# Nanobody mutations against a lactoylglutathione lyase

Target, a lactoylglutathione lyase from the Terrabacteria group (possibly one domain of it): MFTNIATVAIYVDRQEEAQEFWTKKVGFKTIREDQMNPHQFWIEVAPSLESKTRLLIYSREMMLEDNPDAICHPSIVFDCEQIDGLRQKLKDNGVSVGPVQNMHYGKFFELQDNEGNSYLVREQK

Starting binder, a 119-residue nanobody (VHH): QVQLVESGGGLVQAGGTLKLSCAASGSTFGIKIMAWYRQAPGKQRELVASISNKDKAEYADSVKGRFTISKDNAENTLYLRMNSLKPEDTAVYYCKAFQVISLTLDTYWGQGTQVTVSS

This is the structural model for those sequences.
């Protein structure tokens, strides 16, 4: 019996800058951080300490050494509450956000991270 | 589960040499990086050197050119050869292993070995 998606990896050039983006600008929490060598880290972030799914901010350089075929940007949709307020907060923090789109299945917008990768945010019903 | 046991510490005169060893045992599959850390009295533990499963070694600036990290895969043993030792190198030295299986990290520490460098 499957229980949850444990980990989703994004592959970044600058792990510390990405961690700052997801925590300081987006409001996620660091769940785990370990320095593996002078320049590379193990970094897990999530919306809260109670979240079951971790966003793994993995070094692209490290994955190029291990398994370059695994490097791709995953299609991620975040659930949120109070989407208009969230979008405004992200915009005020300097996050690149698109306009809220209102579809028959609900509201959503696009955000970009500090390296130009895109994500969707939708309002939880 | 991985067990790490350090050895080779001791008292040495400034300018001297020591070689630390760290024997790894248990379920060592998936160890991606092994590293040496050190902690001087009253200071935070700091990374000294690391070596990957692809034999890529990296060093903290404070030890470059003086310390050499290496490993023996047949013996599951990590080494740190420390040359030109200075009193500032006095610390407890710890071995650490980073085990990565299926994008899940487990870390393991040894108990540490004392290195004391006298003037």
């Amino acid at each position: 019996m499957f229980t949850n998606i444990a980990t989703v990896a994004i592959y970044v050039d600058r792990q510390e800058e990405a961690q700052e983006f997801w925590t300081k600008k987006v409001g996620f929490k660091t769940i785990r951080e370990d320095q593996m060598n002078p320049h590379q880290f193990w970094i897990e972030v999530a919306p809260s300490l109670e979240s079951k799914t971790r966003l793994l901010i993995y070094s692209r350089e490290m994955m190029l050494e291990d398994n370059p075929d695994a490097i791709c940007h995953p299609s991620i949709v975040f659930d949120c509450e109070q989407i208009d307020g969230l979008r405004q907060k992200l915009k005020d923090n300097g996050v690149s956000v698109g306009p809220v789109q209102n579809m028959h299945y609900g509201k959503f917008f696009e955000l970009q991270d500090n390296e130009g990768n895109s994500y969707l945010v939708r309002e939880q019903k | 589960q991985v067990q790490l046991v350090e050895s080779g510490g001791g008292l040495v005169q400034a300018g001297g040499t020591l070689k630390l060893s760290c024997a790894a045992s248990g379920s060592t599959f998936g160890i991606k990086i092994m590293a040496w850390y050190r902690q001087a009295p009253g200071k935070q533990r700091e990374l000294v050197a690391s070596i990957s499963n692809k034999d890529k070694a990296e060093y903290a600036d404070s030890v470059k050119g003086r310390f050499t990290i290496s490993k023996d895969n047949a013996e599951n043993t990590l080494y740190l050869r420390m040359n030109s030792l200075k009193p500032e190198d006095t610390a407890v030295y710890y071995c650490k292993a980073f085990q990565v299986i299926s994008l899940t990290l487990d870390t393991y520490w040894g108990q540490g070995t004392q290195v004391t460098v006298s003037s």

Residues are numbered sequentially along each chain, with no antibody numbering scheme. The site centres on the target's strand residues Arg32 and Asp34 to Asn37, followed by a loop at Pro38. Nearby strands supply Trp42 and Leu56, and a helical region carries Glu61, Met62, Glu65 and Asp66. The binder meets the central stretch with all three CDRs and its framework, while lysines in CDR1 and CDR2 reach the helical acids.

All structures and binding outcomes here are computed, not measured.

## L103T

The binder's Leu103, in CDR3, rests against target Leu56. With threonine here, predicted affinity falls, and the starting design stays. The model finds no reliable placement for the variant, perhaps because a short, polar side chain suits this hydrophobic spot poorly.

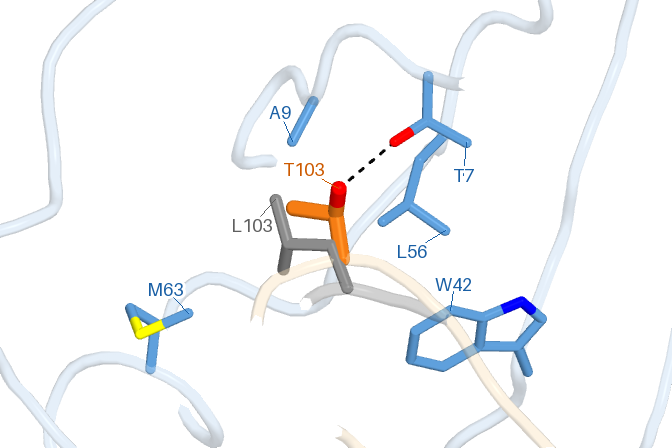
L103T near target Ala9, Trp42 and Leu56, with the old side chain gray, the new one orange and target residues blue. These views use one predicted model apiece and draw its polar contacts as dashes; only those that persist from model to model count as bonds in the text.

## I101Y

Ile101 in the binder's CDR3 has no consistent contact with the target. Predicted binding is improved, and I101Y is carried forward. Tyrosine makes no lasting contact either, but binder Phe98 now also packs against target Asp34. The benefit may be indirect, through the shape of the loop.

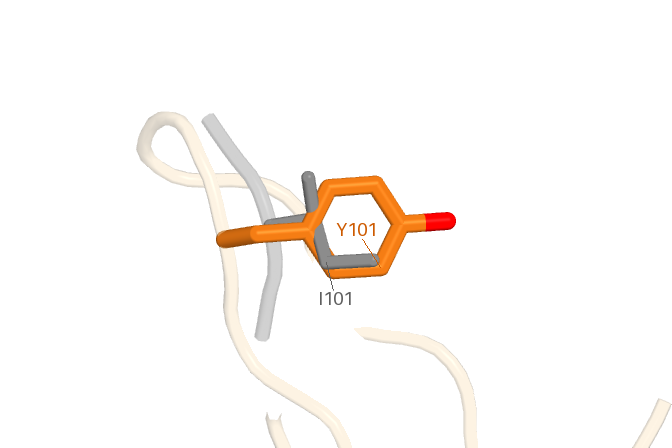
I101Y, with no target residue near enough to draw.

## T28I/G30N/E58D/V100I

The binder's Thr28 and Gly30, in CDR1, make no regular target contact. Its Glu58, in CDR2, lies against target Asn37 and Pro38, and its Val100, in CDR3, against Trp42. Predicted affinity rises, and all four mutations join the best design so far.

The new CDR1 residues stay clear of the target, Asp58 keeps only Pro38, and Ile100 still meets Trp42. Isoleucine may cover the indole ring better, but no single mutation can be credited.

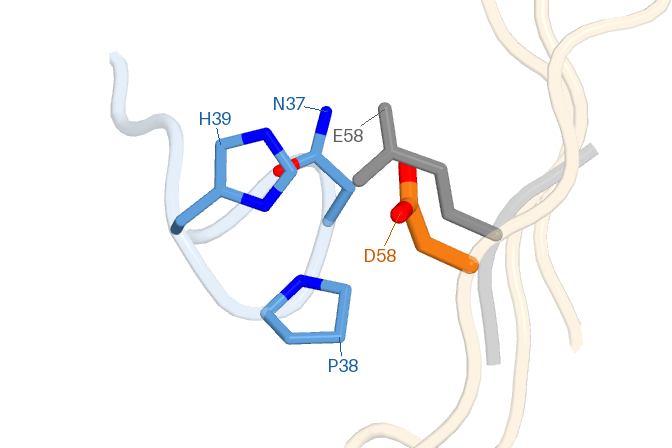
E58D beside target Asn37, Pro38 and His39.

## F98H

In CDR3, the binder's Phe98 lies across target Asp34, Gln35 and Met36. This variant is less likely to bind, by the model, so phenylalanine stays. His98 retains only Met36, although binder Leu105 picks up Asp34. The smaller, more polar ring probably covers too little of the strand.

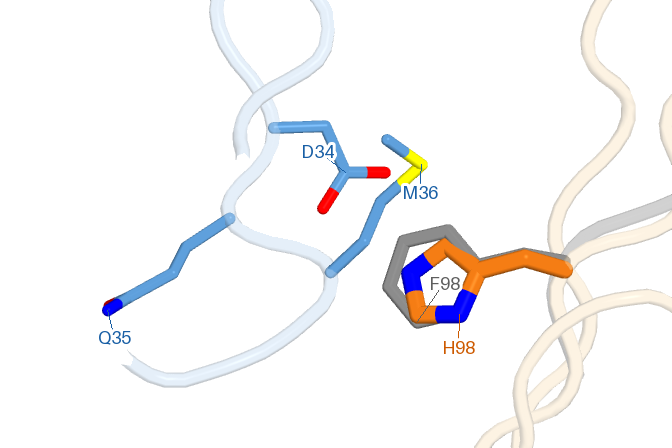
F98H against target Asp34, Gln35 and Met36.

## I100R/T104P

Both positions are in the binder's CDR3: Ile100 packs against target Trp42, which Thr104 only grazes. Predicted affinity falls sharply, and the pair is dropped. No dependable complex emerges. Arginine brings charge to a hydrophobic contact and proline restricts the loop backbone, so either could be responsible.

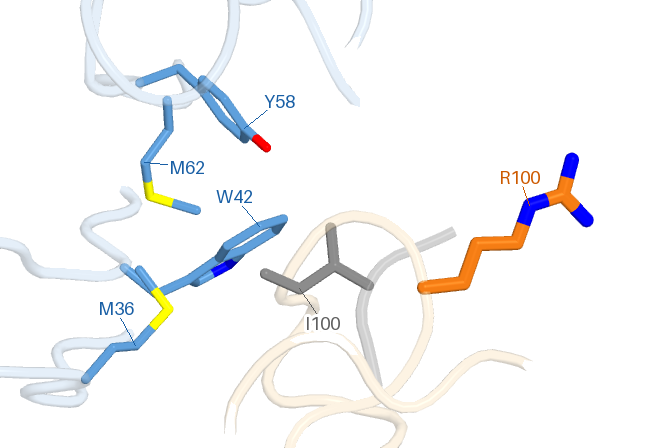
I100R laid onto the earlier design's pose, near target Met36, Trp42, Tyr58 and Met62.

## A35P/T107Y

The binder's Ala35, in CDR1, brushes target Met36, and its Thr107, in CDR3, brushes Arg32 and Asp34. Predicted binding is reduced, and neither mutation is kept.

The new side chains remain just as peripheral. Binder Ile100 gains contact with target Met36, but binder Lys96 loses its salt bridge to Asp34. That loss may explain the decline, whichever mutation causes it.

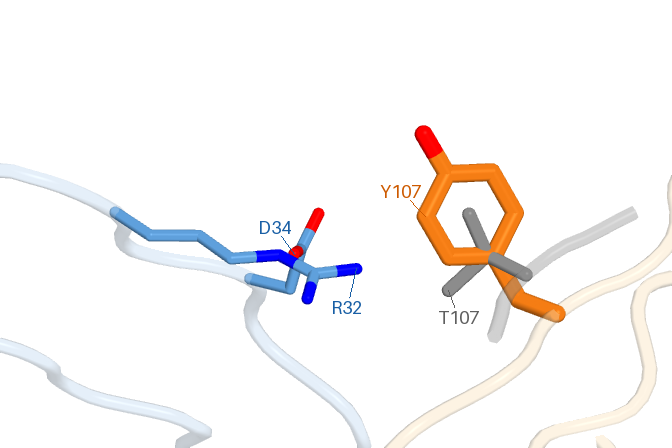
T107Y beside target Arg32 and Asp34.

## L103G

In the best design so far, binder Leu103 sits against target Ala9, Leu56 and Tyr58. By the model, the glycine variant is less likely to bind, and leucine stays. Gly103 merely skims target Thr7, Trp42 and Leu56, while binder Leu105 gains Asp34. Together with L103T, this suggests that the patch needs a sizeable nonpolar side chain.

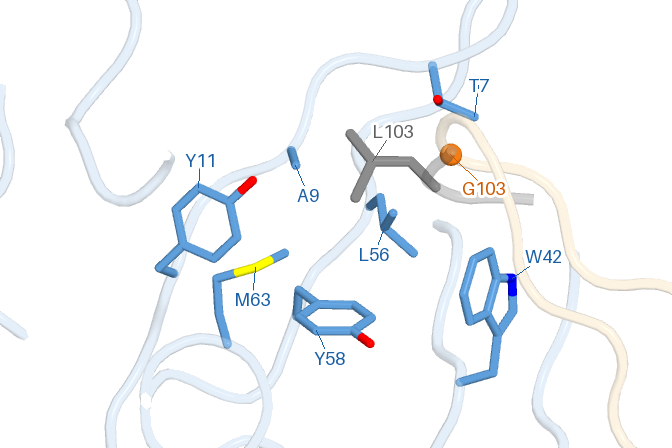
L103G among target Thr7, Ala9, Trp42, Leu56 and Tyr58.

## N53S/D58Y/L103G/T104S

In the binder's CDR2, Asn53 has no stable target contact and Asp58 rests on Pro38. In CDR3, Leu103 fills the target's Ala9, Leu56 and Tyr58 patch, and Thr104 grazes Trp42. Predicted binding is greatly reduced, and the set is discarded.

Binder Tyr58 reaches target Asn37 as well as Pro38, and the serines change little. However, Gly103 again vacates its patch, and binder Lys32 loses its salt bridge to target Asp66. The drop exceeds that of L103G alone, so the other mutations probably add to the cost.

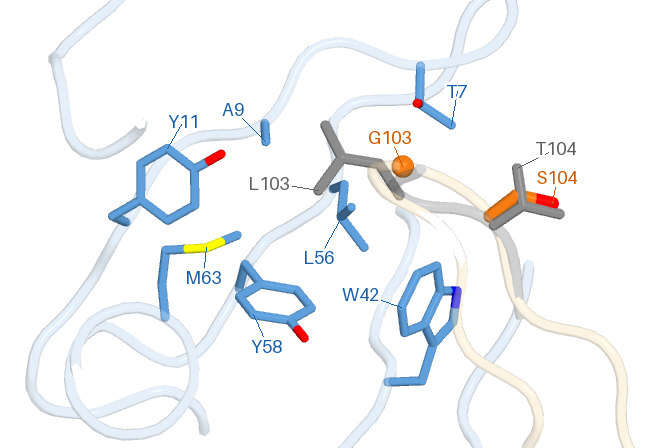
L103G/T104S near target Ala9, Trp42, Leu56 and Tyr58.

## F29S/N30G/Y101I/L105P

The binder's Phe29 and Asn30 in CDR1 and Tyr101 in CDR3 hold no steady contact with the target. Its Leu105, also in CDR3, packs against target Arg32 and Trp42 and hydrogen-bonds to Arg32 through its backbone. Predicted affinity falls steeply, and none of the four is retained.

The model cannot settle on a pose. Proline lacks an amide hydrogen and could disrupt the backbone pairing, but the variant also undoes the favourable I101Y and removes a phenylalanine that may support CDR1.

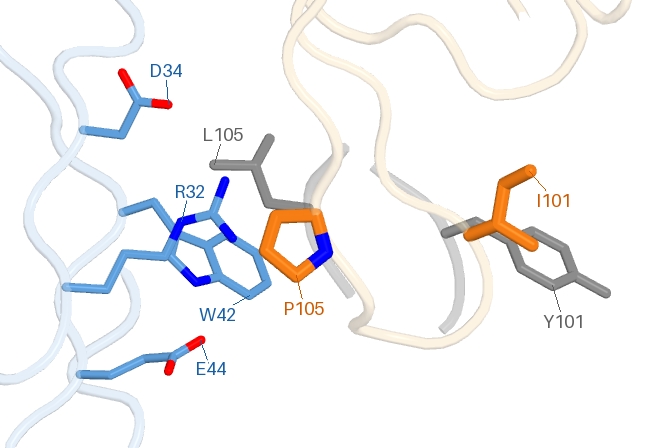
L105P/Y101I with target Arg32, Asp34, Trp42 and Glu44.

## L105F

Here binder Leu105, lying against target Arg32 and Trp42, changes alone. The variant is much less likely to bind, by the model, and is set aside.

Phe105 keeps the backbone hydrogen bond and both packing partners, and extends to target Asp34 and Met36. Meanwhile, binder Phe98 loses Asp34 and Ile100 loses Trp42. The ring appears to gain its contacts by crowding out its neighbours.

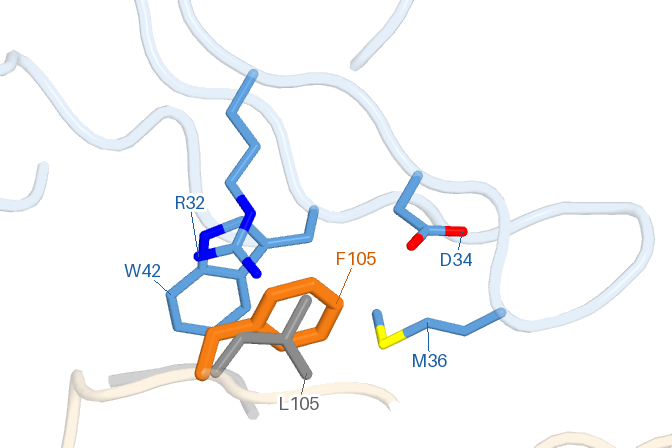
L105F among target Arg32, Asp34, Met36 and Trp42.

## I33M/A35I

In the binder's CDR1, Ile33 packs against target Met36, while Ala35 scarcely reaches it. Predicted binding is strongly reduced, so both original residues stay.

Both new side chains pack against Met36, as does binder Ile100, and binder Lys32 gains target Met62 and a salt bridge to Glu65. Binder Phe98, though, loses Gln35. These contacts do not account for so large a drop; overpacking around Met36 is one possibility.

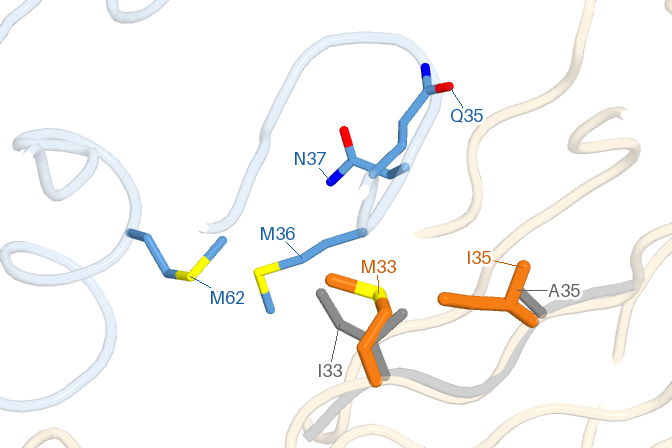
I33M/A35I around target Gln35, Met36, Asn37 and Met62.

## I33V

This mutation shortens binder Ile33, which contacts target Met36. Predicted binding is essentially unchanged, and the best design so far keeps isoleucine. Valine still packs against Met36, suggesting that either branched hydrophobic residue is sufficient.

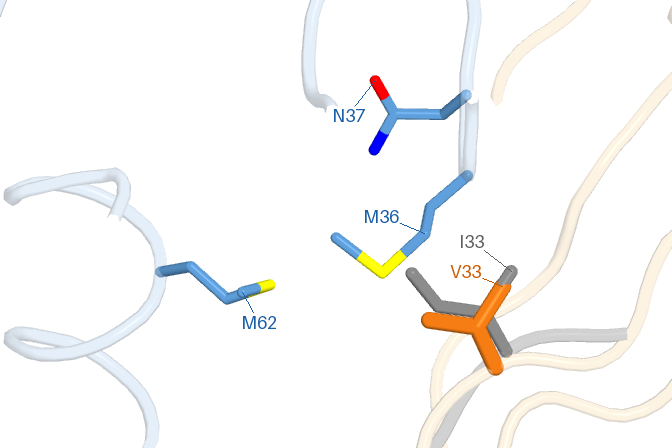
I33V near target Met36, Asn37 and Met62.

## S50G/F98L/I100L/L105F

The binder's Ser50, in CDR2, lies against target Asn37. In CDR3, Phe98 covers target Asp34 to Met36, Ile100 meets Trp42, and Leu105 meets Arg32 and Trp42. Predicted affinity falls a long way, and the variant is dropped.

No trustworthy pose is found. L105F is already costly alone, so this says little about the other three mutations individually.

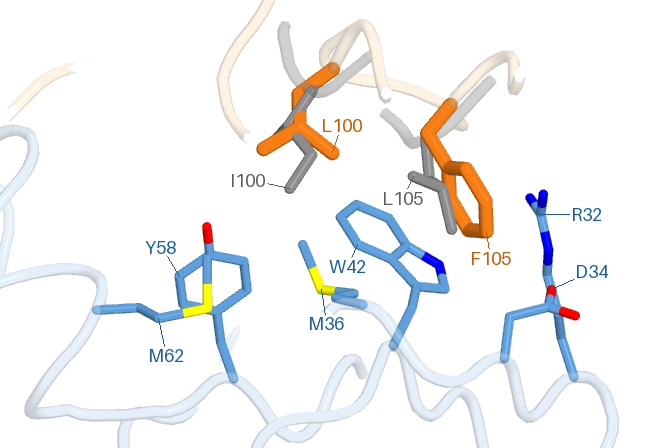
L105F/I100L near target Arg32, Asp34, Met36 and Trp42.

## Y59G/L105V

The binder's Tyr59, in CDR2, only brushes target Pro38, while its Leu105 contacts Arg32 and Trp42. Predicted affinity holds about level, and the pair is not adopted.

Gly59 remains marginal. Val105 keeps the backbone hydrogen bond and Trp42 but no longer packs against Arg32. Binder Lys56 loses its salt bridge to target Glu61 and gains packing on Glu65. Position 105 seems to tolerate a smaller side chain while its backbone bond survives.

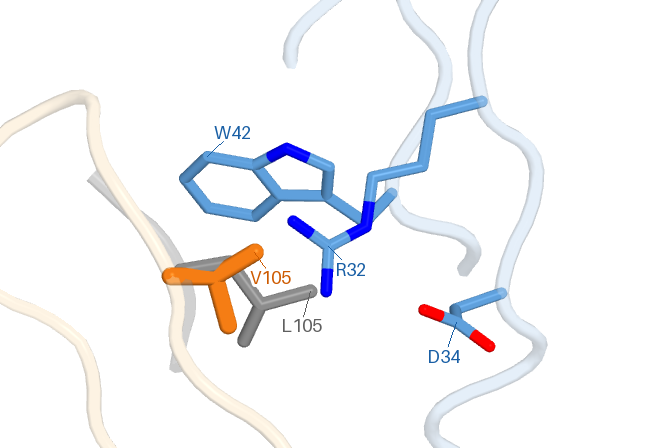
L105V beside target Arg32, Asp34 and Trp42.

## T104Y/L105F

Binder Thr104 sits at the edge of target Trp42, and Leu105 packs against Trp42 and Arg32. By the model, this variant is far less likely to bind, and it is not kept.

Tyr104 hardly engages Trp42. Phe105 again spreads onto target Asp34 and Met36, while binder Phe98 loses Asp34 and Ile100 loses Trp42. The pattern matches L105F alone, pointing to the same crowding.

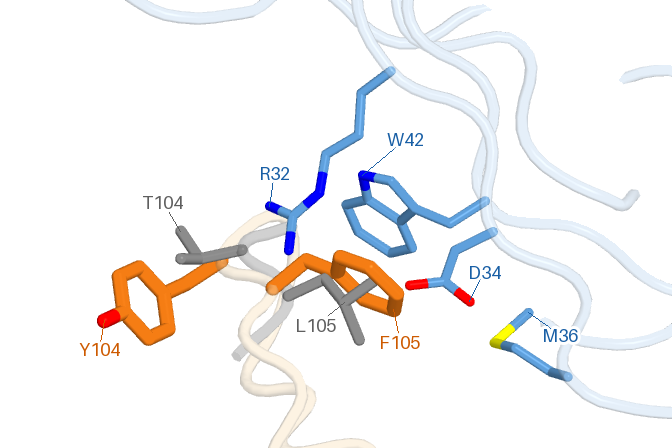
L105F/T104Y with target Arg32, Asp34, Met36 and Trp42.

## D58G/L105N

Binder Asp58 rests on target Pro38, and Leu105 on Arg32 and Trp42. Predicted binding stays about the same, so the best design so far stands.

Gly58 has only a faint contact with Pro38, and binder Phe98 loses target Gln35. Asn105 preserves the backbone hydrogen bond and both packing partners. Asparagine is polar but close to leucine in size, so fit may matter more here than hydrophobicity.

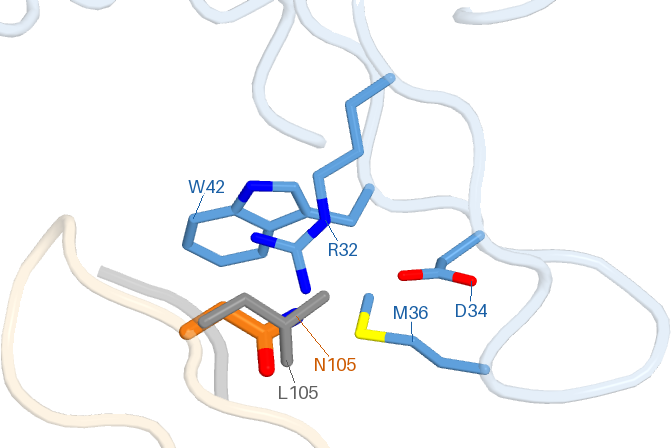
L105N near target Arg32, Asp34, Met36 and Trp42.

## Y59N/S102G

The binder's Tyr59 lightly touches target Pro38, and its Ser102, in CDR3, has no persistent target contact. Predicted affinity rises, and both mutations are carried forward.

Asn59 is as marginal as the tyrosine, and Gly102 stays clear of the target, so these contacts do not explain the gain. Glycine might ease the CDR3 turn next to Leu103, but the two mutations are not tested separately.

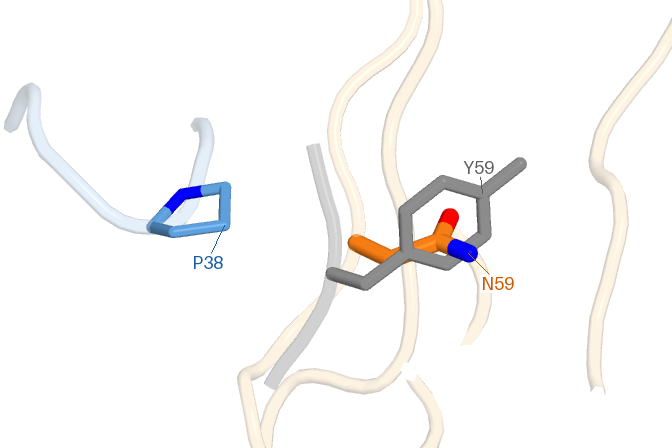
Y59N beside target Pro38.

## The best design overall

Final sequence: QVQLVESGGGLVQAGGTLKLSCAASGSIFNIKIMAWYRQAPGKQRELVASISNKDKADNADSVKGRFTISKDNAENTLYLRMNSLKPEDTAVYYCKAFQIYGLTLDTYWGQGTQVTVSS

This design carries T28I/G30N/E58D/Y59N/V100I/I101Y/S102G. Its predicted binding is greatly improved over the start, and its interface is modelled with confidence. Most starting contacts persist, and binder Ser50 and Lys54 now hydrogen-bond to the backbone of target Met36 and Glu65, respectively.

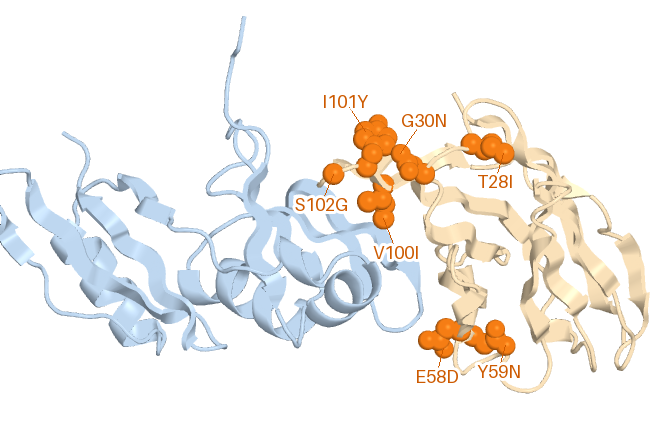
The whole final complex, with the target pale blue, the binder pale orange and side chains that differ from the start as orange spheres.

## What this target wants from a binder

The predictions favour a closely fitted, largely hydrophobic CDR3: phenylalanine at binder position 98 across target Asp34 to Met36, isoleucine at 100 on Trp42, and leucine at 103 against Ala9 and Leu56. Position 105 bonds through its backbone to target Arg32 and appears to need a modest side chain. Leucine serves there, and valine and asparagine are tolerated in the combinations tried. Binder position 33 takes isoleucine or valine against target Met36.

Around this core, the best design keeps salt bridges from binder Lys96, Lys32 and Lys56 to target Asp34, Asp66 and Glu61, respectively. Its framework Tyr37 and Leu47 hold the target's Gln35 to Pro38 stretch, though these two are never varied. Binder positions with little direct contact also matter, with tyrosine favoured at 101 and the pairing of Asn59 with Gly102.

The predictions argue against phenylalanine at binder position 105, histidine at 98, and threonine or glycine at 103. They also disfavour enlarging 33 and 35 together, and every proline-containing variant tried, although each of those carries other mutations. On this surface, added contacts can come with lower predicted affinity, particularly when a larger side chain displaces its neighbours from the target.